The target is a DUF3088 family protein from Bacteroidota.

Target sequence: MALKATIHKDRLFLLNPNFKDERLGAESQFYFCPFNAMLEGVLHYYPELKDKLDITYVDFPRPRKPIIHFLGEENQGTPVLVLPSGQEHSTQLPVQQYRENRFIHGSEGIAAYLAEKYGIALIHP

Starting nanobody, numbered sequentially along the chain: QVQLQESGGGLVQAGGSLRLSCAASGSLSDYPEAGWYRQAPGKQREFVAISHGGILNAAGSVKGRFTISRDNAKNTVYLQMNSLEPEDTAVYYCNVDNGRKAYWGQGTQVTVSA

Here is the predicted structure of the unmutated complex.
């Protein structure tokens, strides 16, 4: 088993829209995740971010192997951003750690990190 | 971080009922998703029931017999199990999920005798 933990750019994991959640019923209802959609909007507003981030899309069902590779089975939620090795950040950001990998879960925390590092606008309170 | 503890399992005769409880150490109102899963010997863990954003549902194999509910005031998720069959024998696990991280209980054994 070869686990790769080294990354050189911020890696943003997003969830593909238009997914089914069979647990919610027999209706073939399609969903999107509002938290992932918010970051898609950020990428739309600031398309230069696409050159600065490694963006990986995952499908709704678990296991989400690309995320597990960095963050383990308990940290598969999206959106999630994995910081590059040695990245400095303010102590106010909600950075978590799994082994050698530091990450931020959630659209608000990720947007704050992107504003701090890349100078895009802050999320409006 | 929330901790979950299942209870209410045990031995019951086929046709009987059990009510499982899943007590959370923190506020369940922070977790839009709560669910029940089960794992029988030699099988993979499988979905049983879910509560998400006001939607309640159960897997087809237990639909009409098992009902999930939650009581946010007591920080507890329940699974009412009626008309139990020997095939329902398994360890039952609850989980909650806030969109960022899932938390799992340790499980409670349910054994249904013929």
């Amino acid at each position: 088993m070869a686990l790769k933990a080294t990354i050189h750019k911020d890696r943003l994991f997003l969830l593909n829209p238009n997914f089914k959640d069979e647990r919610l019923g027999a209706e073939s209802q399609f969903y999107f995740c509002p938290f992932n959609a918010m970051l898609e909007g950020v990428l739309h507003y600031y398309p230069e971010l696409k050159d600065k981030l490694d963006i990986t899309y995952v499908d709704f069902p678990r296991p989400r192997k690309p995320i597990i590779h960095f963050l383990g089975e308990e940290n598969q939620g999206t959106p999630v951003l994995v910081l590059p090795s040695g990245q400095e950040h303010s102590t106010q950001l909600p950075v978590q750690q799994y082994r050698e990998n530091r990450f931020i879960h959630g659209s608000e925390g990720i947007a704050a990190y992107l504003a701090e590092k890349y100078g895009i606008a802050l999320i409006h309170p | 971080q929330v901790q979950l503890q299942e209870s209410g399992g045990g031995l019951v005769q086929a046709g009987g009922s059990l009510r499982l409880s899943c007590a959370a150490s923190g506020s369940l109102s922070d977790y839009p998703e709560a669910g029940w899963y089960r794992q029988a010997p030699g099988k993979q863990r499988e979905f049983v029931a879910i509560s998400h954003g006001g939607i309640l549902n159960a897997a087809g194999s237990v639909k009409g017999r098992f009902t999930i509910s939650r009581d946010n005031a007591k920080n507890t998720v329940y699974l009412q199990m009626n008309s139990l069959e020997p095939e329902d024998t398994a360890v039952y696990y609850c989980n909650v999920d806030n969109g960022r991280k899932a938390y799992w209980g340790q499980g409670t054994q349910v054994t249904v005798s013929a």

All structures and binding effects described here are computed predictions, not measurements.

Is the E33W variant better, worse or the same as the starting nanobody at binding the target?

Worse, by prediction. E33, in the binder's CDR1 loop, forms a salt bridge with target R23. Tryptophan cannot be placed reliably, so its contacts are unknown, but losing the charge that pairs with the arginine is a likely cost. The starting design remains the current lead.

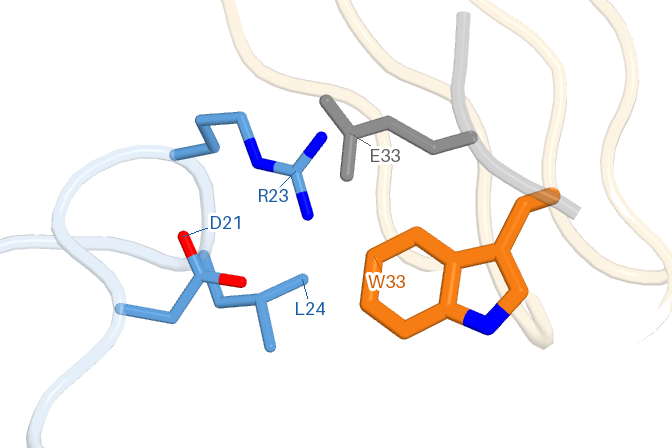
E33W beside target D21, R23 and L24, with the old side chain in gray, the new one in orange and target residues in blue. Throughout, dashed lines are the polar contacts of just the one model drawn; the discussion ignores those that don't recur across predictions.

Is the R100Q variant predicted to be the better binder here?

Yes, it is predicted better. In CDR3, R100 rests against target H105 and hydrogen bonds to it through its own backbone. Glutamine instead lies against target F35 and G106 and hydrogen bonds to S107, including its backbone. A neutral amide seems well suited to these polar groups at the start of a helix. R100Q becomes the current lead.

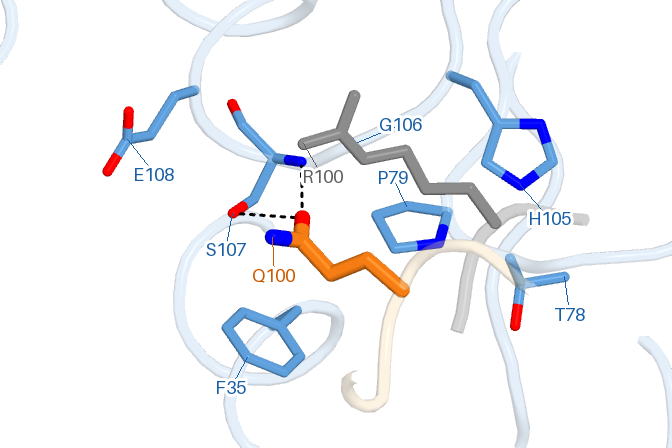
R100Q with target F35, H105, G106 and S107.

Is N98A+Q100N an upgrade over the current lead?

No, it is a predicted downgrade. CDR3 position 98 only grazes target F35 either way. N100 still meets target G106 but loses F35 and the hydrogen bonds to S107. The shorter amide may lack the reach, though the substitutions are not tested separately.

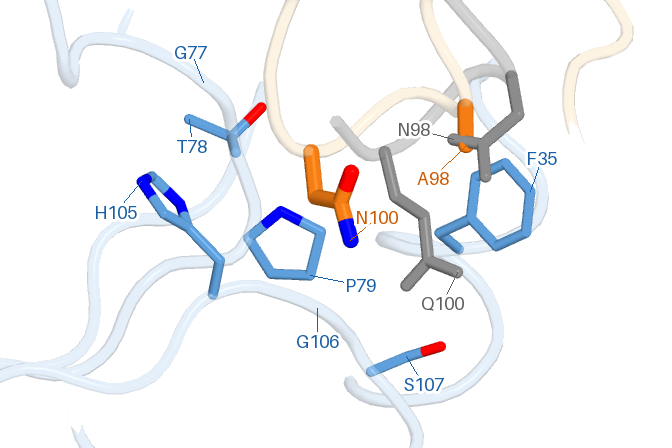
N98A+Q100N with target F35, G106 and S107.

Does I55G make this nanobody a better binder?

No, it is predicted to make a far worse one. I55, in CDR2, sits against target L24. The glycine's placement is uncertain, but removing the side chain plausibly takes hydrophobic cover from that leucine and may loosen the loop.

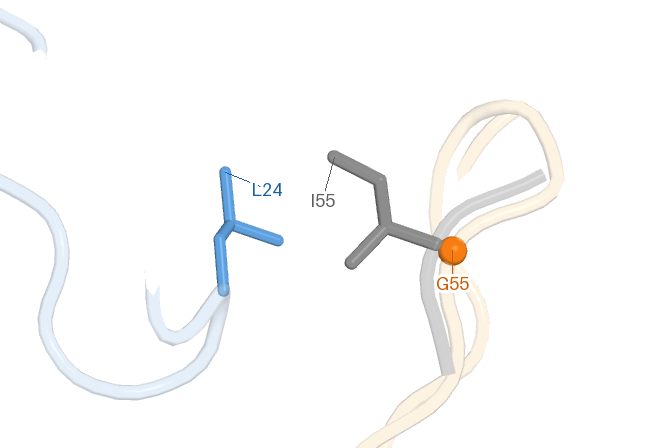
I55G with target L24.

What would you expect if E33N were applied to the current lead?

Expect weaker binding. The salt bridge to target R23 gives way to a faint contact. Asparagine also removes a negative charge close to the target's acidic D21, but that relief apparently does not repay the lost attraction.

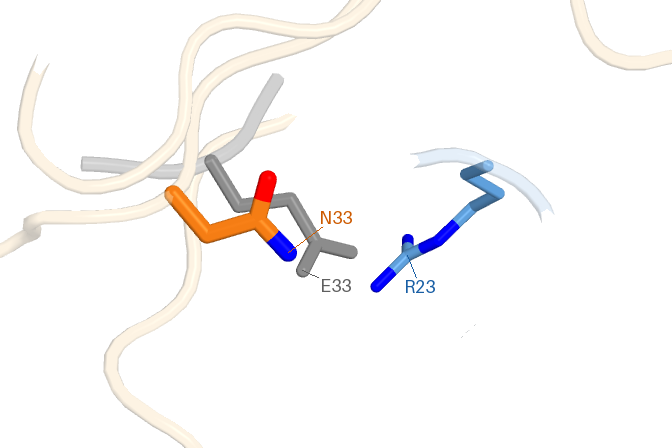
E33N with target R23.

In which direction, if any, does D30R move binding?

In neither: predicted binding is about the same. This CDR1 position makes no lasting contact with the target as aspartate or arginine, which may be why the charge reversal matters little here. The current lead keeps D30.

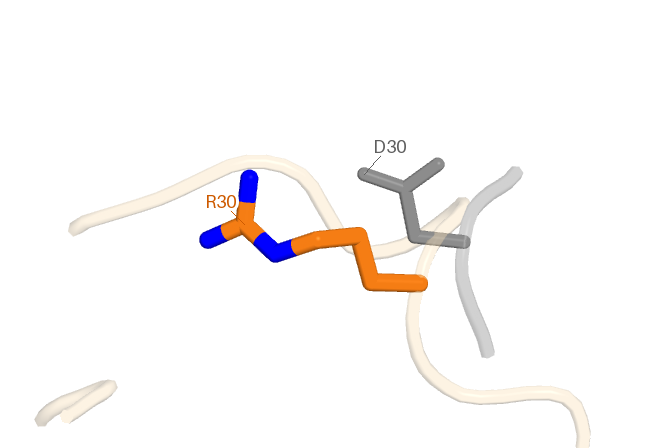
D30R, with no target residue near enough to be drawn.

Is Q100Y better, worse or the same as the current lead?

About the same, by prediction. Tyrosine gives up the hydrogen bonds to target S107, but lies against F35, P79, H105 and G106 and makes a backbone-to-backbone hydrogen bond with G77. Binder E33 also no longer sits close to target D21. Broader packing appears to offset the lost polar contacts, and Q100 stays.

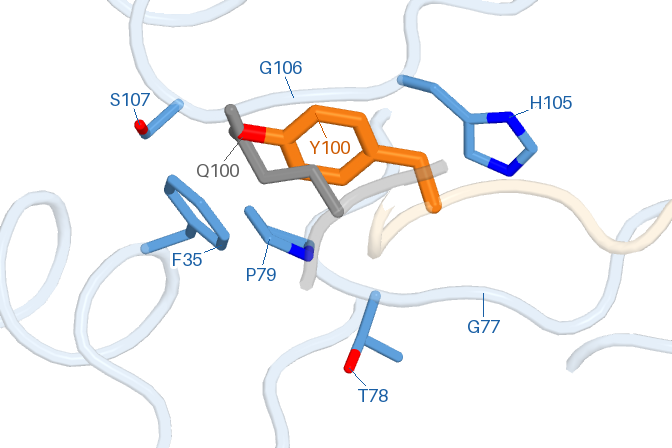
Q100Y with target F35, G77, P79, H105, G106 and S107.

Is the E33D+I50L variant predicted to be the better binder?

No, it is predicted worse. D33 retains the salt bridge to target R23, and L50 in CDR2 meets target R23 and L24 as isoleucine does. However, binder I55 loses its contact with L24. A shorter acid and a differently branched side chain may shift the fit around this patch, but this variant alone cannot separate their effects.

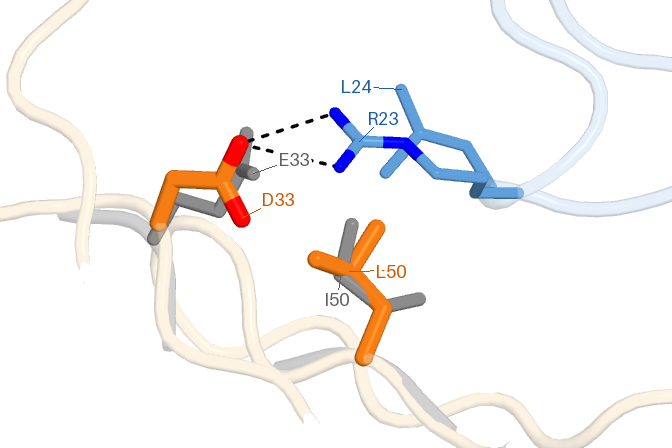
E33D+I50L with target R23 and L24.

Is K101L+A102E an upgrade for binding?

Yes, it is a predicted upgrade. In CDR3, K101 only brushes target Q96, and A102 has no consistent partner. Now L101 lies against target H105, E102 forms a salt bridge with target R62, and binder W104 gains contact with target E74. The new charge pair is a plausible contributor, although the gain belongs to the two substitutions together. Both join R100Q in the current lead.

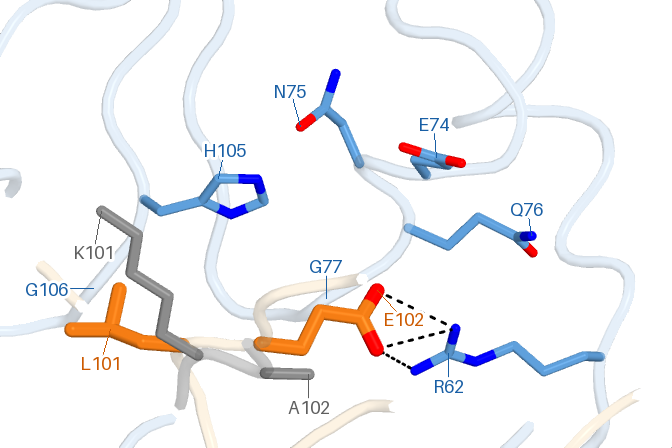
K101L+A102E with target R62, E74 and H105.

Does L101G make for a better binder?

Yes, the prediction is that it does. Glycine gives up most of leucine's contact with target H105, but other residues gain. Binder Q100 now touches target E108 and hydrogen bonds to its backbone, framework R45 meets target E74, and binder E33 is no longer close to target D21. Glycine's small size or backbone freedom may let CDR3 settle more favorably. G101 is carried forward.

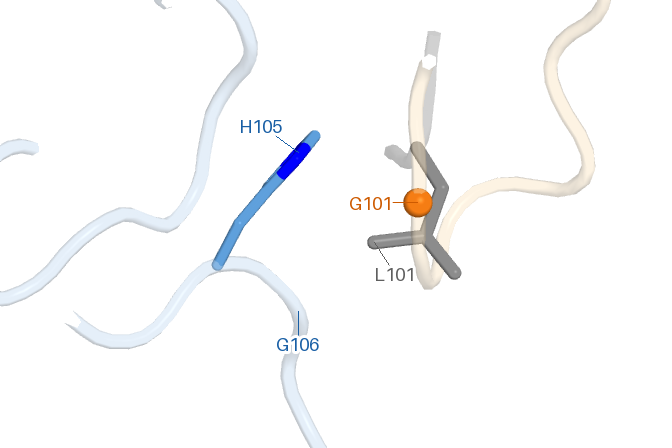
L101G with target H105 and G106.

What would you expect from applying E33R+G101L?

Expect much weaker binding. R33 puts a positive charge beside target R23 in place of a salt bridge. L101 regains target H105, while the contacts of binder Q100 with target E108 and binder R45 with target E74 disappear. Binder D97 picks up a salt bridge to R23 and binder N98 meets target F35, evidently without compensating. Both substitutions probably hurt, given the earlier results at these positions.

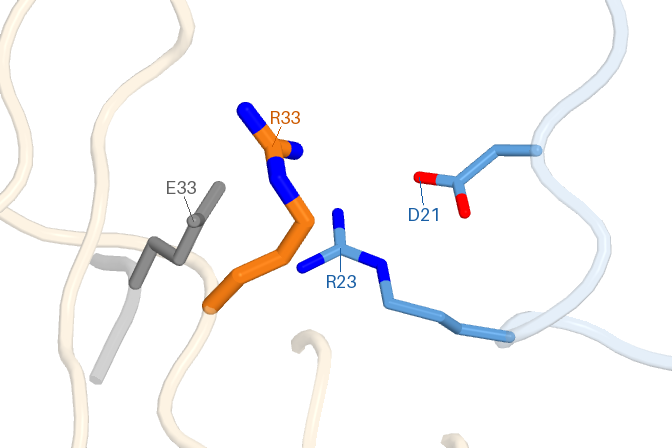
E33R with target D21 and R23.

Which way does binding move when D30R is made in the current lead, now carrying G101 and E102?

Downward: predicted binding deteriorates. Position 30 still has no stable contact with the target, so nothing local explains the result. Binder R45 loses its contact with target E74, which may reflect an indirect effect. A substitution that is neutral in one design need not be neutral in another.

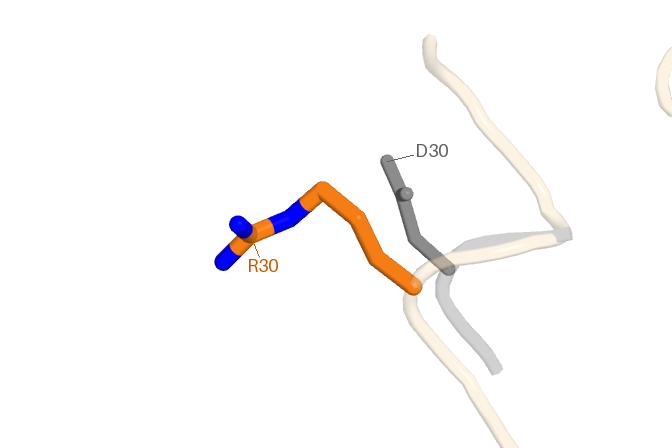
D30R, with no target residue within drawing range.

Is E102N better, worse or the same for binding the target?

Far worse, by prediction. The salt bridge to target R62 is gone, and asparagine only skims target E74 and H105. This single substitution suggests that glutamate's charge, its reach or both matter greatly.

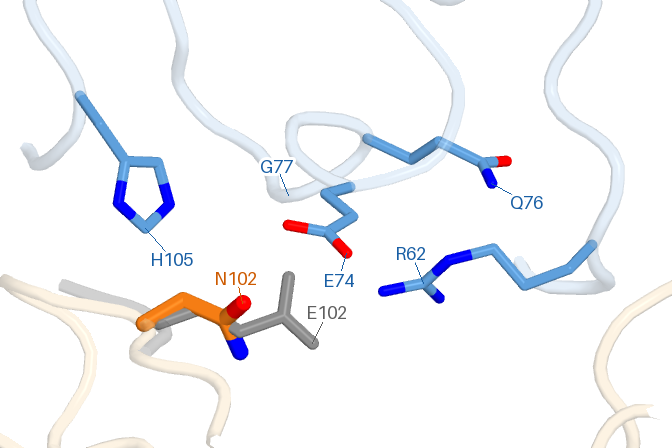
E102N with target R62, E74 and H105.

Is the G101D variant predicted to bind better than the current lead?

No, it is predicted far worse. Glycine lightly touches target H105, whereas aspartate finds no steady partner. Binder R45 also stops resting against target E74, and binder Q100 against target E108. An added side chain, here with an unpaired charge, may disturb the loop shape that glycine allows.

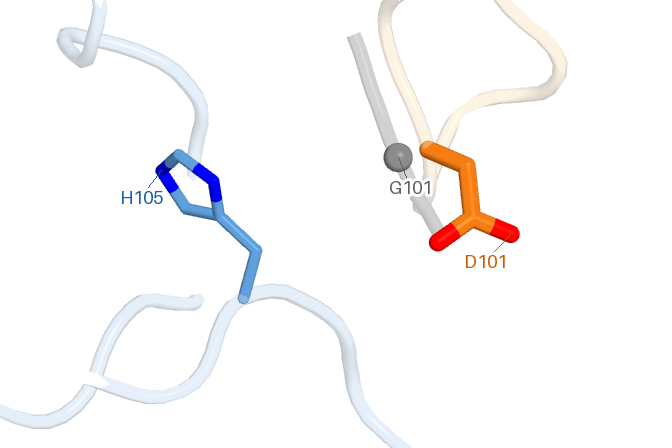
G101D with target H105.

Is Q100K+G101N an upgrade over the current lead?

No, it is a large predicted downgrade. K100 forms a salt bridge with target E108, but loses glutamine's hydrogen bonds to S107 and the E108 backbone, along with its contacts to F35 and G106. N101 loses even the light touch on target H105. Either substitution could be responsible, and the new salt bridge does not rescue the pair.

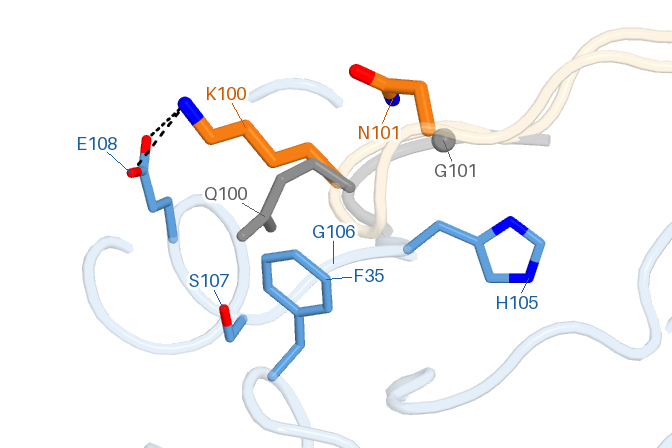
Q100K+G101N with target F35, H105, G106, S107 and E108.

Does E102Q make this a better binder?

No, it is predicted to make a much worse one. Glutamine has only glancing contacts with target R62, E74, G77 and H105, and binder Q100 loses target F35. Because glutamine keeps glutamate's length but cannot form the salt bridge to R62, the negative charge appears to be what counts.

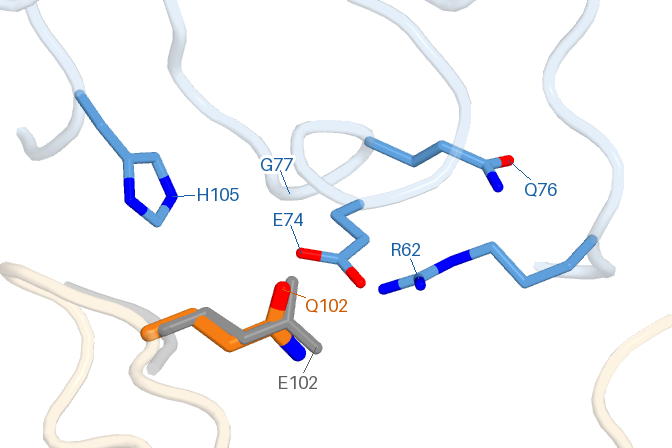
E102Q with target R62, E74, G77 and H105.

What would you expect if I50L were applied alone?

Expect roughly unchanged binding. Both isomers lie against target R23 and L24, so the site seems to accept either hydrophobic shape. This hints that E33D is the costly part of E33D+I50L, though that pair is made in an earlier lead. I50 stays.

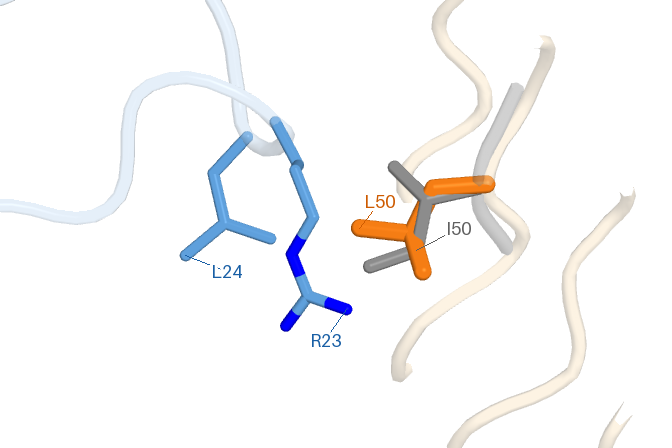
I50L with target R23 and L24.

For N98G+Y103Q, what is the direction of any change in binding?

Upward: predicted binding improves. The substituted CDR3 residues do little directly. Position 98 still grazes target F35, and Q103 brushes target Q96 where tyrosine has no regular contact. Elsewhere, binder G99 gains backbone-to-backbone hydrogen bonds with target S107 and E108, and binder P32 comes against target F35. In exchange, binder Q100 loses F35 and G106, and binder R45 loses its close packing against target E74. CDR3 appears to reseat, perhaps helped by the added glycine, though neither substitution is tested alone. Both are kept.

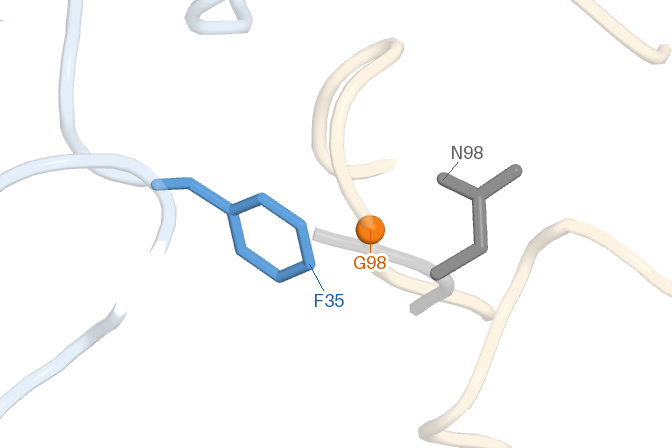
N98G with target F35.

Which design is best overall?

It is the one carrying N98G+R100Q+K101G+A102E+Y103Q. It is predicted to bind far better than the starting nanobody, and its interface is modelled with confidence.

Final sequence: QVQLQESGGGLVQAGGSLRLSCAASGSLSDYPEAGWYRQAPGKQREFVAISHGGILNAAGSVKGRFTISRDNAKNTVYLQMNSLEPEDTAVYYCNVDGGQGEQWGQGTQVTVSA

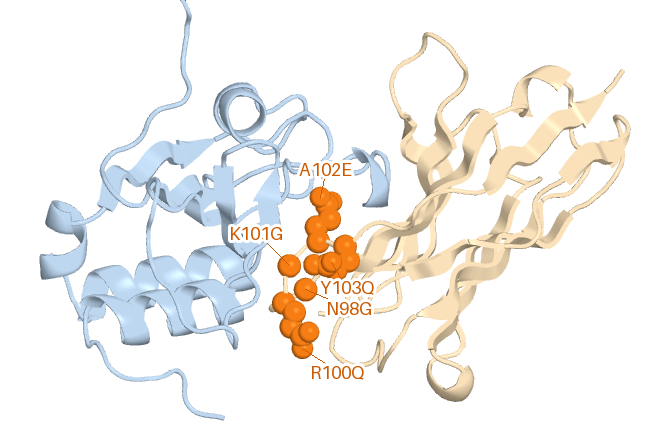
The whole final complex, with the target in pale blue, the binder in pale orange and the side chains that differ from the start as orange spheres.

What does this target want from a binder?

The predictions favor glutamates facing the target's arginines: binder E33 for R23 and binder E102 for R62. Neutral replacements weaken predicted binding at both positions, severely at 102. In the final model, binder Y37 also hydrogen bonds to R23, N57 bonds to its backbone, and F47 and I50 lie against it, while binder R45 forms a salt bridge with target E74.

Around target L24, the predictions favor keeping the CDR2 side chains. Binder I50 and H52 cover it, and leucine serves about as well at 50. Glycine at 55 is very costly where tested, although I55 is not among the final model's main contacts.

In CDR3, they favor glycine at 101, and G98 together with Q103, in a loop where the backbone of G99 hydrogen bonds to target S107 and E108. At 100, glutamine does better than arginine, with tyrosine comparable to glutamine in an earlier lead.

The computed results argue against removing or reversing the charge at 33, neutralizing 102 or adding a side chain at 101. Variants with aspartate at 33, or asparagine or lysine at 100, also fare worse, though each carries a second substitution.